# Nanobody variants against a Bacillota minor capsid protein

The starting design was a 121-residue nanobody set against a largely helical surface of its target, a minor capsid protein from Bacillota. None of these binders was made or tested; structures and binding effects alike are predictions.

Target sequence: MKIKVDIKLNPTAIKAIQDAMIKSLHLTMEAMKTEINNMQVVPKEIGNLEESAVVGAENNKGFLSYNTPYARKLYYHPEYNFRQDKNPNAQGRWLDPFIHGDKKDWLTKTYGILLKQNSGGVIK

Starting nanobody: ELQLVESGGGLVQAGGSLTVSCAASGFSIEIYVMGWSRQAPGKERELVAGISSMGLINYADTVKGRFTISRDNAKNTLYLQMNSLKPEDTAMYYCARIRSINLRKPEYDYWGQGTQVTVSG

Co-folded model of the target and the binder:
Amino acid sequence: MKIKVDIKLNPTAIKAIQDAMIKSLHLTMEAMKTEINNMQVVPKEIGNLEESAVVGAENNKGFLSYNTPYARKLYYHPEYNFRQDKNPNAQGRWLDPFIHGDKKDWLTKTYGILLKQNSGGVIK
Amino acid sequence: ELQLVESGGGLVQAGGSLTVSCAASGFSIEIYVMGWSRQAPGKERELVAGISSMGLINYADTVKGRFTISRDNAKNTLYLQMNSLKPEDTAMYYCARIRSINLRKPEYDYWGQGTQVTVSG
């Protein structure tokens, strides 16, 4: 025997859950930006590259971007001799640990905590 | 509502050890940058230790090697183990949620009422 169940979803509650997911993605990317800055890995002279970072959420994905004309050059040239008197761990490819390295699990965990907090208890 | 409640302060002789604790409620310390600050009478507040969400740690030069910051995420509790205490360490110690482990330019989001640490001798 198959039983069909018509579930009436509250459109306002559905939108609230969707808003919490987007907010949590954005806040996760803010946390990532904060941790990158704490790692002191971004090439730095006066801080323009580091300060150019913009985060957000779109298409169910978080993003972080750097908006200086030289960001791509420094990112893709880890063989450069980066000054280290401002950021002692300055390097190229400073996002790679988060994309496919050992920090990826931290991002997933952080999102889960934030989603629970922002869902008003709906998501545990 | 967000609360940070410090405990474990007291009187200790120079060279001794003391651990202060901070119980957090209303948020998960695991996903924020946390720190310990102190303020002695007539002096400015000083951030002495910070721990980031990923576990990156920084200490002020005045306490490095003597103080250890740690946290228990399951208990939502932050700790500061203080060894080789000096009279200069006498201060009110505050648990704080902060924005960066860069201790020279501290930005505080929240802090507690503090716990007094007094080092005699």
């Amino acid at each position: 025997m198959k039983i069909k169940v018509d579930i009436k979803l509250n459109p306002t509650a559905i939108k609230a859950i969707q808003d919490a997911m987007i907010k949590s993605l954005h806040l996760t990317m803010e946390a990532m930006k904060t941790e990158i800055n704490n790692m002191q890995v971004v090439p730095k002279e006066i801080g323009n590259l580091e300060e150019s970072a913009v985060v957000g959420a779109e298409n169910n994905k978080g993003f972080l971007s750097y908006n200086t004309p030289y960001a791509r050059k420094l990112y893709y040239h880890p063989e450069y001799n980066f000054r280290q008197d401002k950021n002692p761990n300055a390097q190229g490819r400073w996002l790679d640990p988060f994309i496919h390295g050992d920090k990826k699990d931290w991002l997933t965990k952080t999102y889960g905590i934030l989603l629970k907090q922002n869902s008003g208890g709906v998501i545990k | 509502e967000l609360q940070l409640v410090e405990s474990g302060g007291g009187l200790v002789q120079a060279g001794g050890s003391l651990t202060v604790s901070c119980a957090a409620s209303g948020f998960s310390i695991e996903i924020y940058v946390m720190g310990w600050s102190r303020q002695a009478p007539g002096k400015e507040r000083e951030l002495v230790a910070g721990i980031s969400s990923m576990g990156l740690i920084n200490y002020a030069d005045t306490v490095k090697g003597r103080f250890t910051i740690s946290r228990d995420n399951a208990k939502n509790t932050l700790y500061l183990q203080m060894n080789s205490l000096k009279p200069e360490d006498t201060a009110m110690y505050y648990c704080a949620r902060i924005r960066s482990i860069n201790l020279r330019k501290p930005e505080y989001d929240y802090w507690g009422q503090g716990t007094q640490v007094t080092v005699s001798g």

Numbering is sequential along each chain, not by an antibody scheme. In CDR1, Glu30 formed a salt bridge with target Lys109 and leaned on Ile113, while Ile31 rested against target Thr110, Ile113 and Leu114. CDR2 hydrogen-bonded to target Glu35 through Ser52 and the backbones of Ser53 and Met54, and laid Leu56 over target Asn38 and Met39. CDR3 held target Asn38 through Ser100 and Ile101.

## 1. S53A

With S53A applied, predicted binding was enhanced. This CDR2 residue gave up its hydrogen bond to target Trp106 but still packed against it, and now also nestled against target Glu35, keeping its backbone bond there. A methyl group may suit this spot beside the indole better than a hydroxyl. The mutant became the current lead.

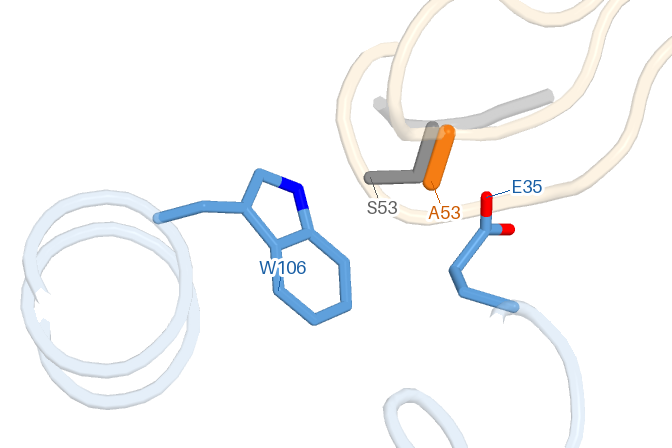
S53A, with the old side chain in gray, the new one in orange, and target Glu35 and Trp106 in blue. In every panel, a dashed line is a polar contact in that particular model; the text counts only contacts that most of the models share.

## 2. M54L and D109L

Together, M54L and D109L were predicted to improve binding. In CDR2, leucine kept methionine's backbone bond to target Glu35 and its packing against Glu35, Phe98, Lys103 and Trp106. Binder position 109, in CDR3, made no lasting contact before or after, while binder Ser28 gained a backbone bond to target Gln117. The less flexible leucine might cost less to immobilize, but neither mutation can be credited alone. Both were carried forward.

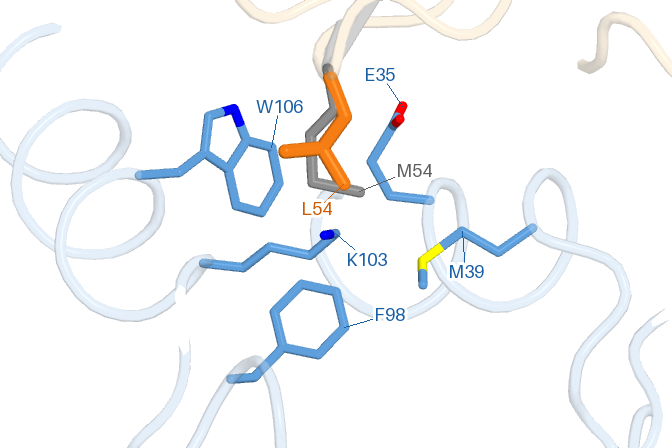
M54L among target Glu35, Met39, Phe98, Lys103 and Trp106.

## 3. A53N

A53N presumably made the binder far inferior to the current lead in modelled binding. Alanine had fitted against target Glu35 and Trp106, whereas the mutant could not be placed reliably. Perhaps a short side chain with a polar amide found neither room nor partners there.

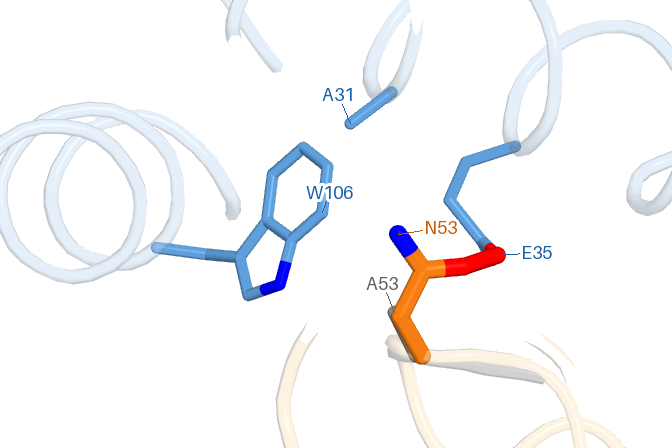
A53N beside target Ala31, Glu35 and Trp106.

## 4. Y32H

The model said Y32H left the interface about as strong as before. In CDR1, tyrosine had hydrogen-bonded to target Gln117, while histidine made no persistent contact, and binder Ser52 stopped packing against target Asn38. Those contacts apparently contributed little. The current lead kept its tyrosine.

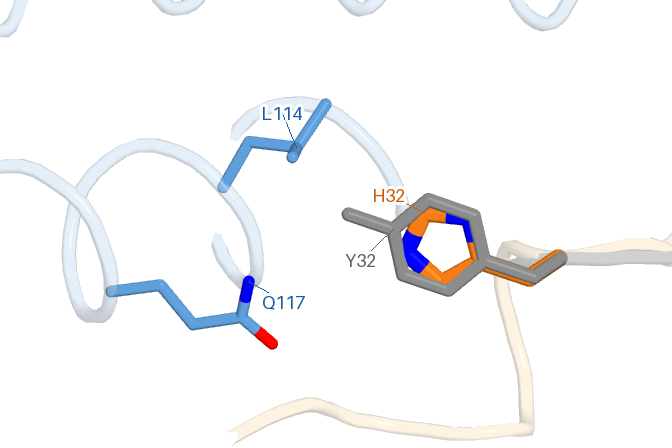
Y32H near target Leu114 and Gln117.

## 5. A53R

Introducing A53R lowered the predicted affinity. Arginine retained alanine's contacts, reached target Ala31 and formed a salt bridge with target Glu35, but binder Ile101 lost its backbone bond to target Asn38. The long, flexible chain may have adapted where asparagine could not, at the price of disturbing CDR3. Ala53 stayed.

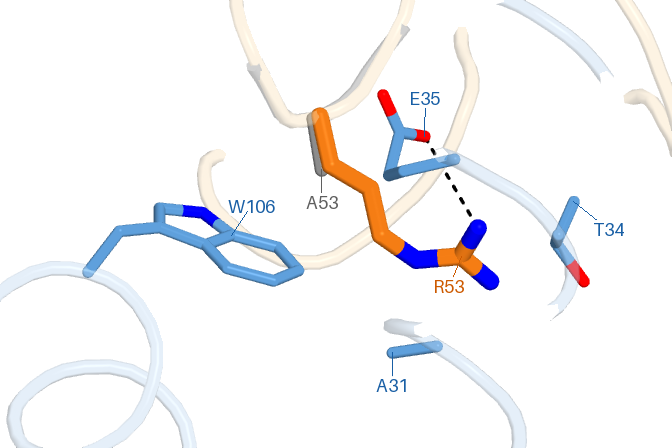
A53R with target Ala31, Thr34, Glu35 and Trp106.

## 6. V33Y

With V33Y applied, predicted binding was sharply reduced. This CDR1 valine had only grazed target Thr34, Glu35 and Asn38, and tyrosine yielded no credible complex. The light contact probably marked a narrow gap, too small for an aromatic ring.

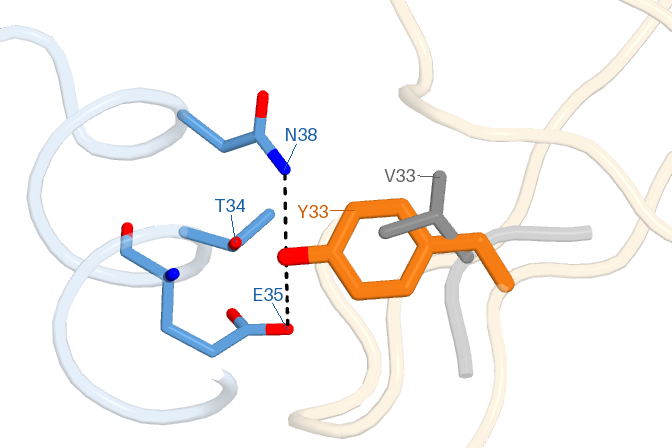
V33Y facing target Thr34, Glu35 and Asn38.

## 7. S52K

S52K was predicted to impair binding severely. The CDR2 serine had hydrogen-bonded to target Glu35 and touched Asn38; with lysine, no dependable binding mode emerged. A positive charge can complement glutamate, but lysine was likely too long for a site within serine's reach.

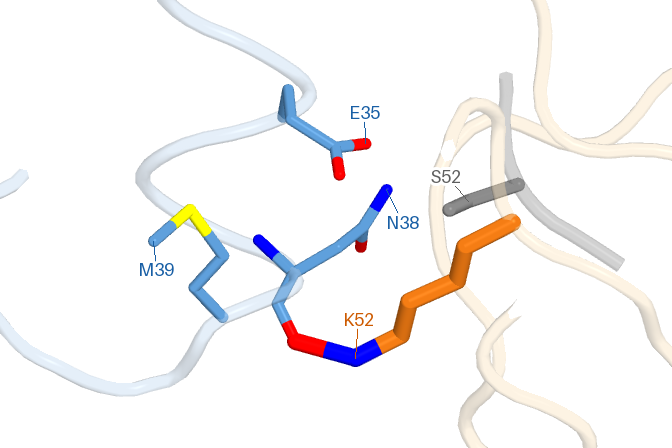
S52K next to target Glu35, Asn38 and Met39.

## 8. S28H

In predicted binding, S28H put the mutant on par with the current lead. The CDR1 serine's backbone and side-chain hydrogen bonds to target Gln117 gave way to histidine packing against target Ile113 and Gln117. The exchange seemed roughly even, and serine was retained.

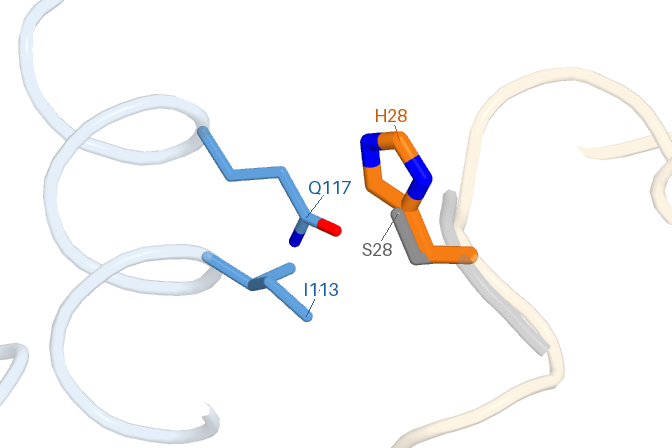
S28H alongside target Ile113 and Gln117.

## 9. S100A

According to the model, S100A weakened the interface. Removing this CDR3 hydroxyl eliminated a hydrogen bond to target Asn38, leaving alanine just brushing Thr34 and Asn38. Unlike at binder position 53, there appeared to be little packing to repay the loss.

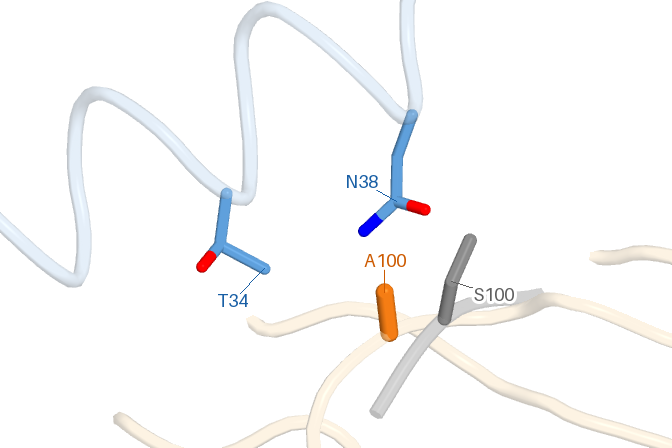
S100A near target Thr34 and Asn38.

## 10. N102F

Introducing N102F raised the predicted affinity. Asparagine had scarcely reached target Asn38, whereas phenylalanine lay against both Asn38 and Gln40. Other contacts with target Asn38 shifted: binder Arg99 gained a backbone bond, Ser100 lost its hydrogen bond, and Ser52 and Ile101 lost their packing. The broad ring and the new CDR3 bond presumably outweighed these losses. This mutant became the current lead.

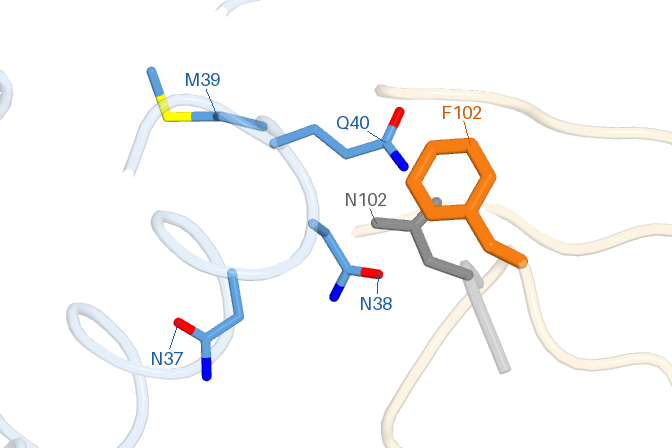
N102F with target Asn37, Asn38, Met39 and Gln40.

## 11. S28A

With S28A applied, predicted binding was maintained. Alanine kept the backbone bond to target Gln117 and lost the side-chain one, suggesting that the hydroxyl was dispensable. The mutation was not carried forward.

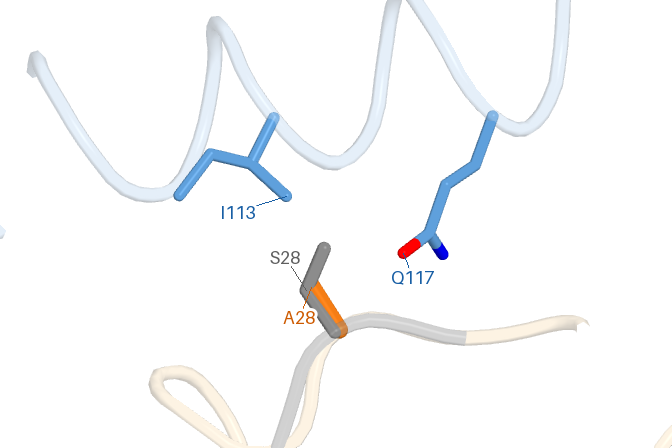
S28A beside target Ile113 and Gln117.

## 12. S52N

S52N was expected to impair binding greatly. Serine had bonded to target Glu35, but the asparagine mutant found no convincing position on the target. An amide can also donate hydrogen bonds, so this result, like that for lysine, pointed to a constraint of size or geometry.

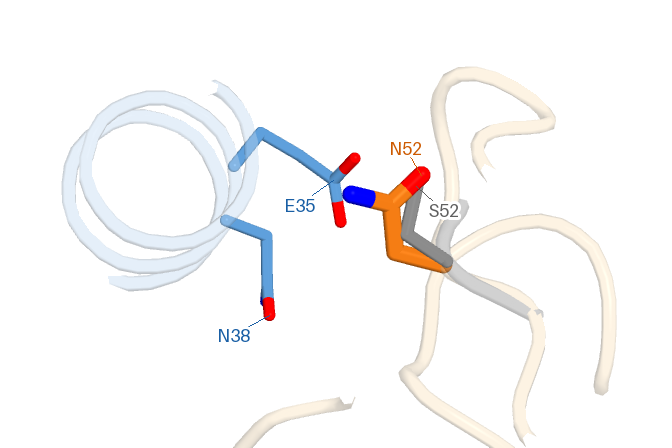
S52N overlaid on the earlier design's pose, with target Glu35 and Asn38.

## 13. L54M and F102N

Reverting two positions with L54M and F102N made the binder inferior to the current lead in predicted binding. Methionine made the same contacts as leucine, but asparagine lost the ring's packing against target Asn38 and Gln40. Binder Ser100 regained its hydrogen bond to Asn38 and Ile101 its packing, while Arg99 lost its backbone bond. Given mutant 10, losing phenylalanine was the likelier cause, though methionine's share was not separated out.

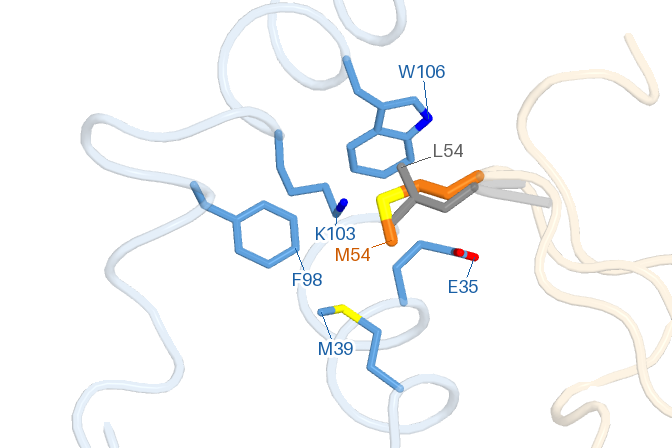
L54M among target Glu35, Met39, Phe98, Lys103 and Trp106.

## 14. I31F

The model said I31F weakened the interface drastically. Isoleucine had fitted against target Thr110, Ile113 and Leu114, and with phenylalanine the placement became uncertain. Both are hydrophobic, so this helical patch probably discriminated by shape, favoring a compact branched chain over a larger flat ring.

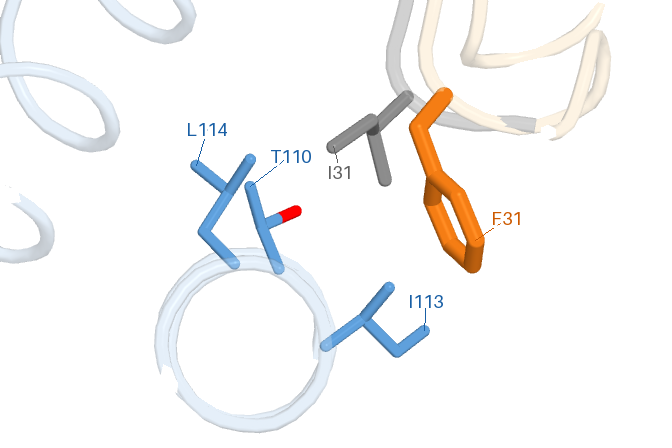
I31F against target Thr110, Ile113 and Leu114.

## 15. S52H and F102Y

Introducing S52H and F102Y lowered the predicted affinity steeply. Serine had bonded to target Glu35 and phenylalanine had covered target Asn38 and Gln40, but the mutant gave no trustworthy complex to compare. The earlier replacements of Ser52 made histidine the main suspect; tyrosine's own effect remained unknown.

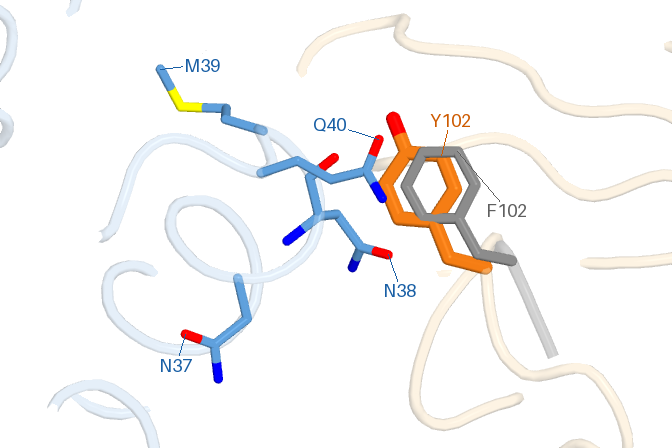
F102Y overlaid on the earlier design's pose, with target Asn37, Asn38, Met39 and Gln40.

## 16. I101N and F102T

With I101N and F102T applied, predicted binding was greatly reduced. Binder position 101 kept its backbone bond to target Asn38, but Thr102 made no stable contact and Arg99 lost its bond to Asn38. Removing the ring again seemed costly, although replacing the hydrophobic isoleucine may also have unsettled CDR3.

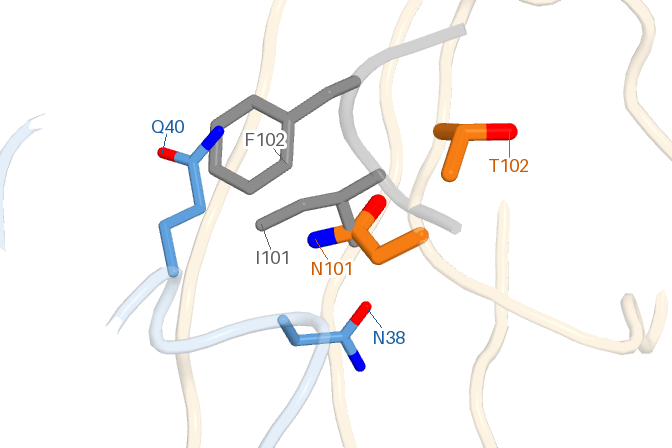
I101N and F102T near target Asn38 and Gln40.

## 17. S28N

S28N was predicted to make little difference to binding. Asparagine gave up the hydrogen bonds to target Gln117 and rested against target Ile113 instead. As with histidine and alanine, the position seemed tolerant, and the current lead was unchanged.

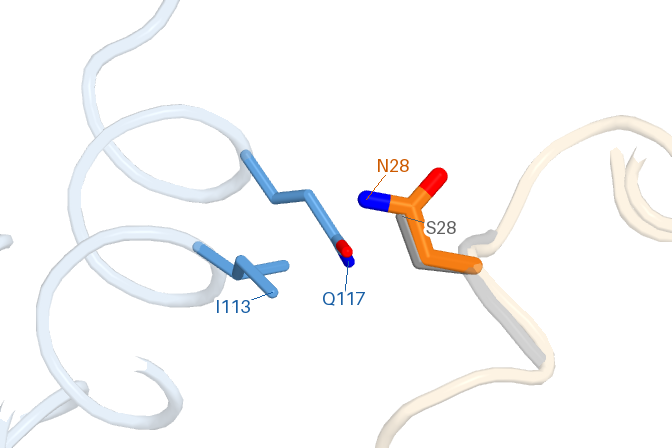
S28N beside target Ile113 and Gln117.

## The final design and the target's preferences

The best design was mutant 10, carrying S53A, M54L, N102F and D109L. It had a confidently modelled interface and was predicted to bind far better than the start.

Final nanobody: ELQLVESGGGLVQAGGSLTVSCAASGFSIEIYVMGWSRQAPGKERELVAGISALGLINYADTVKGRFTISRDNAKNTLYLQMNSLKPEDTAMYYCARIRSIFLRKPEYLYWGQGTQVTVSG

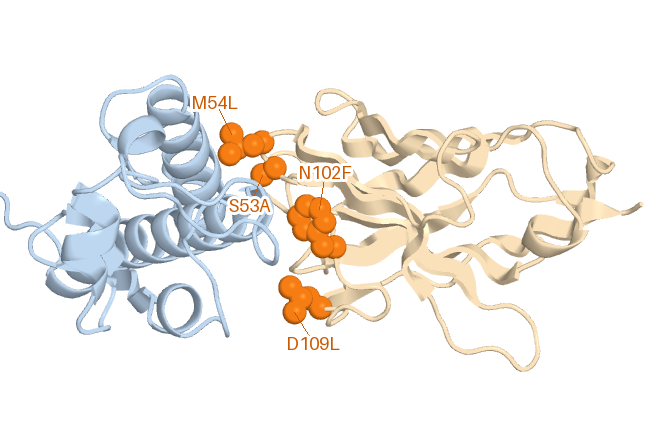
The final complex, with the target in pale blue, the binder in pale orange, and side chains that differ from the start as orange spheres.

The predictions favored a binder that approached target Glu35 and Trp106 with small CDR2 side chains: serine at 52 for its hydrogen bond, and alanine at 53 for close packing. Beside them, Leu54 and Leu56 supplied hydrophobic contact. In CDR1, branched Ile31 suited the patch around target Ile113 and Leu114, and Glu30 paired with target Lys109, although neither Glu30 nor Leu56 was varied. In CDR3, the preferred arrangement was phenylalanine at 102 over target Asn38 and Gln40, with backbone bonds from Arg99 and Ile101 to Asn38.

Binder positions 28 and 32 tolerated the replacements tried. The predictions argued against larger residues at 52 or 53, aromatic rings at 31 or 33, and small polar residues at 102, and against removing the Ser100 hydroxyl, at least while it bonded to target Asn38.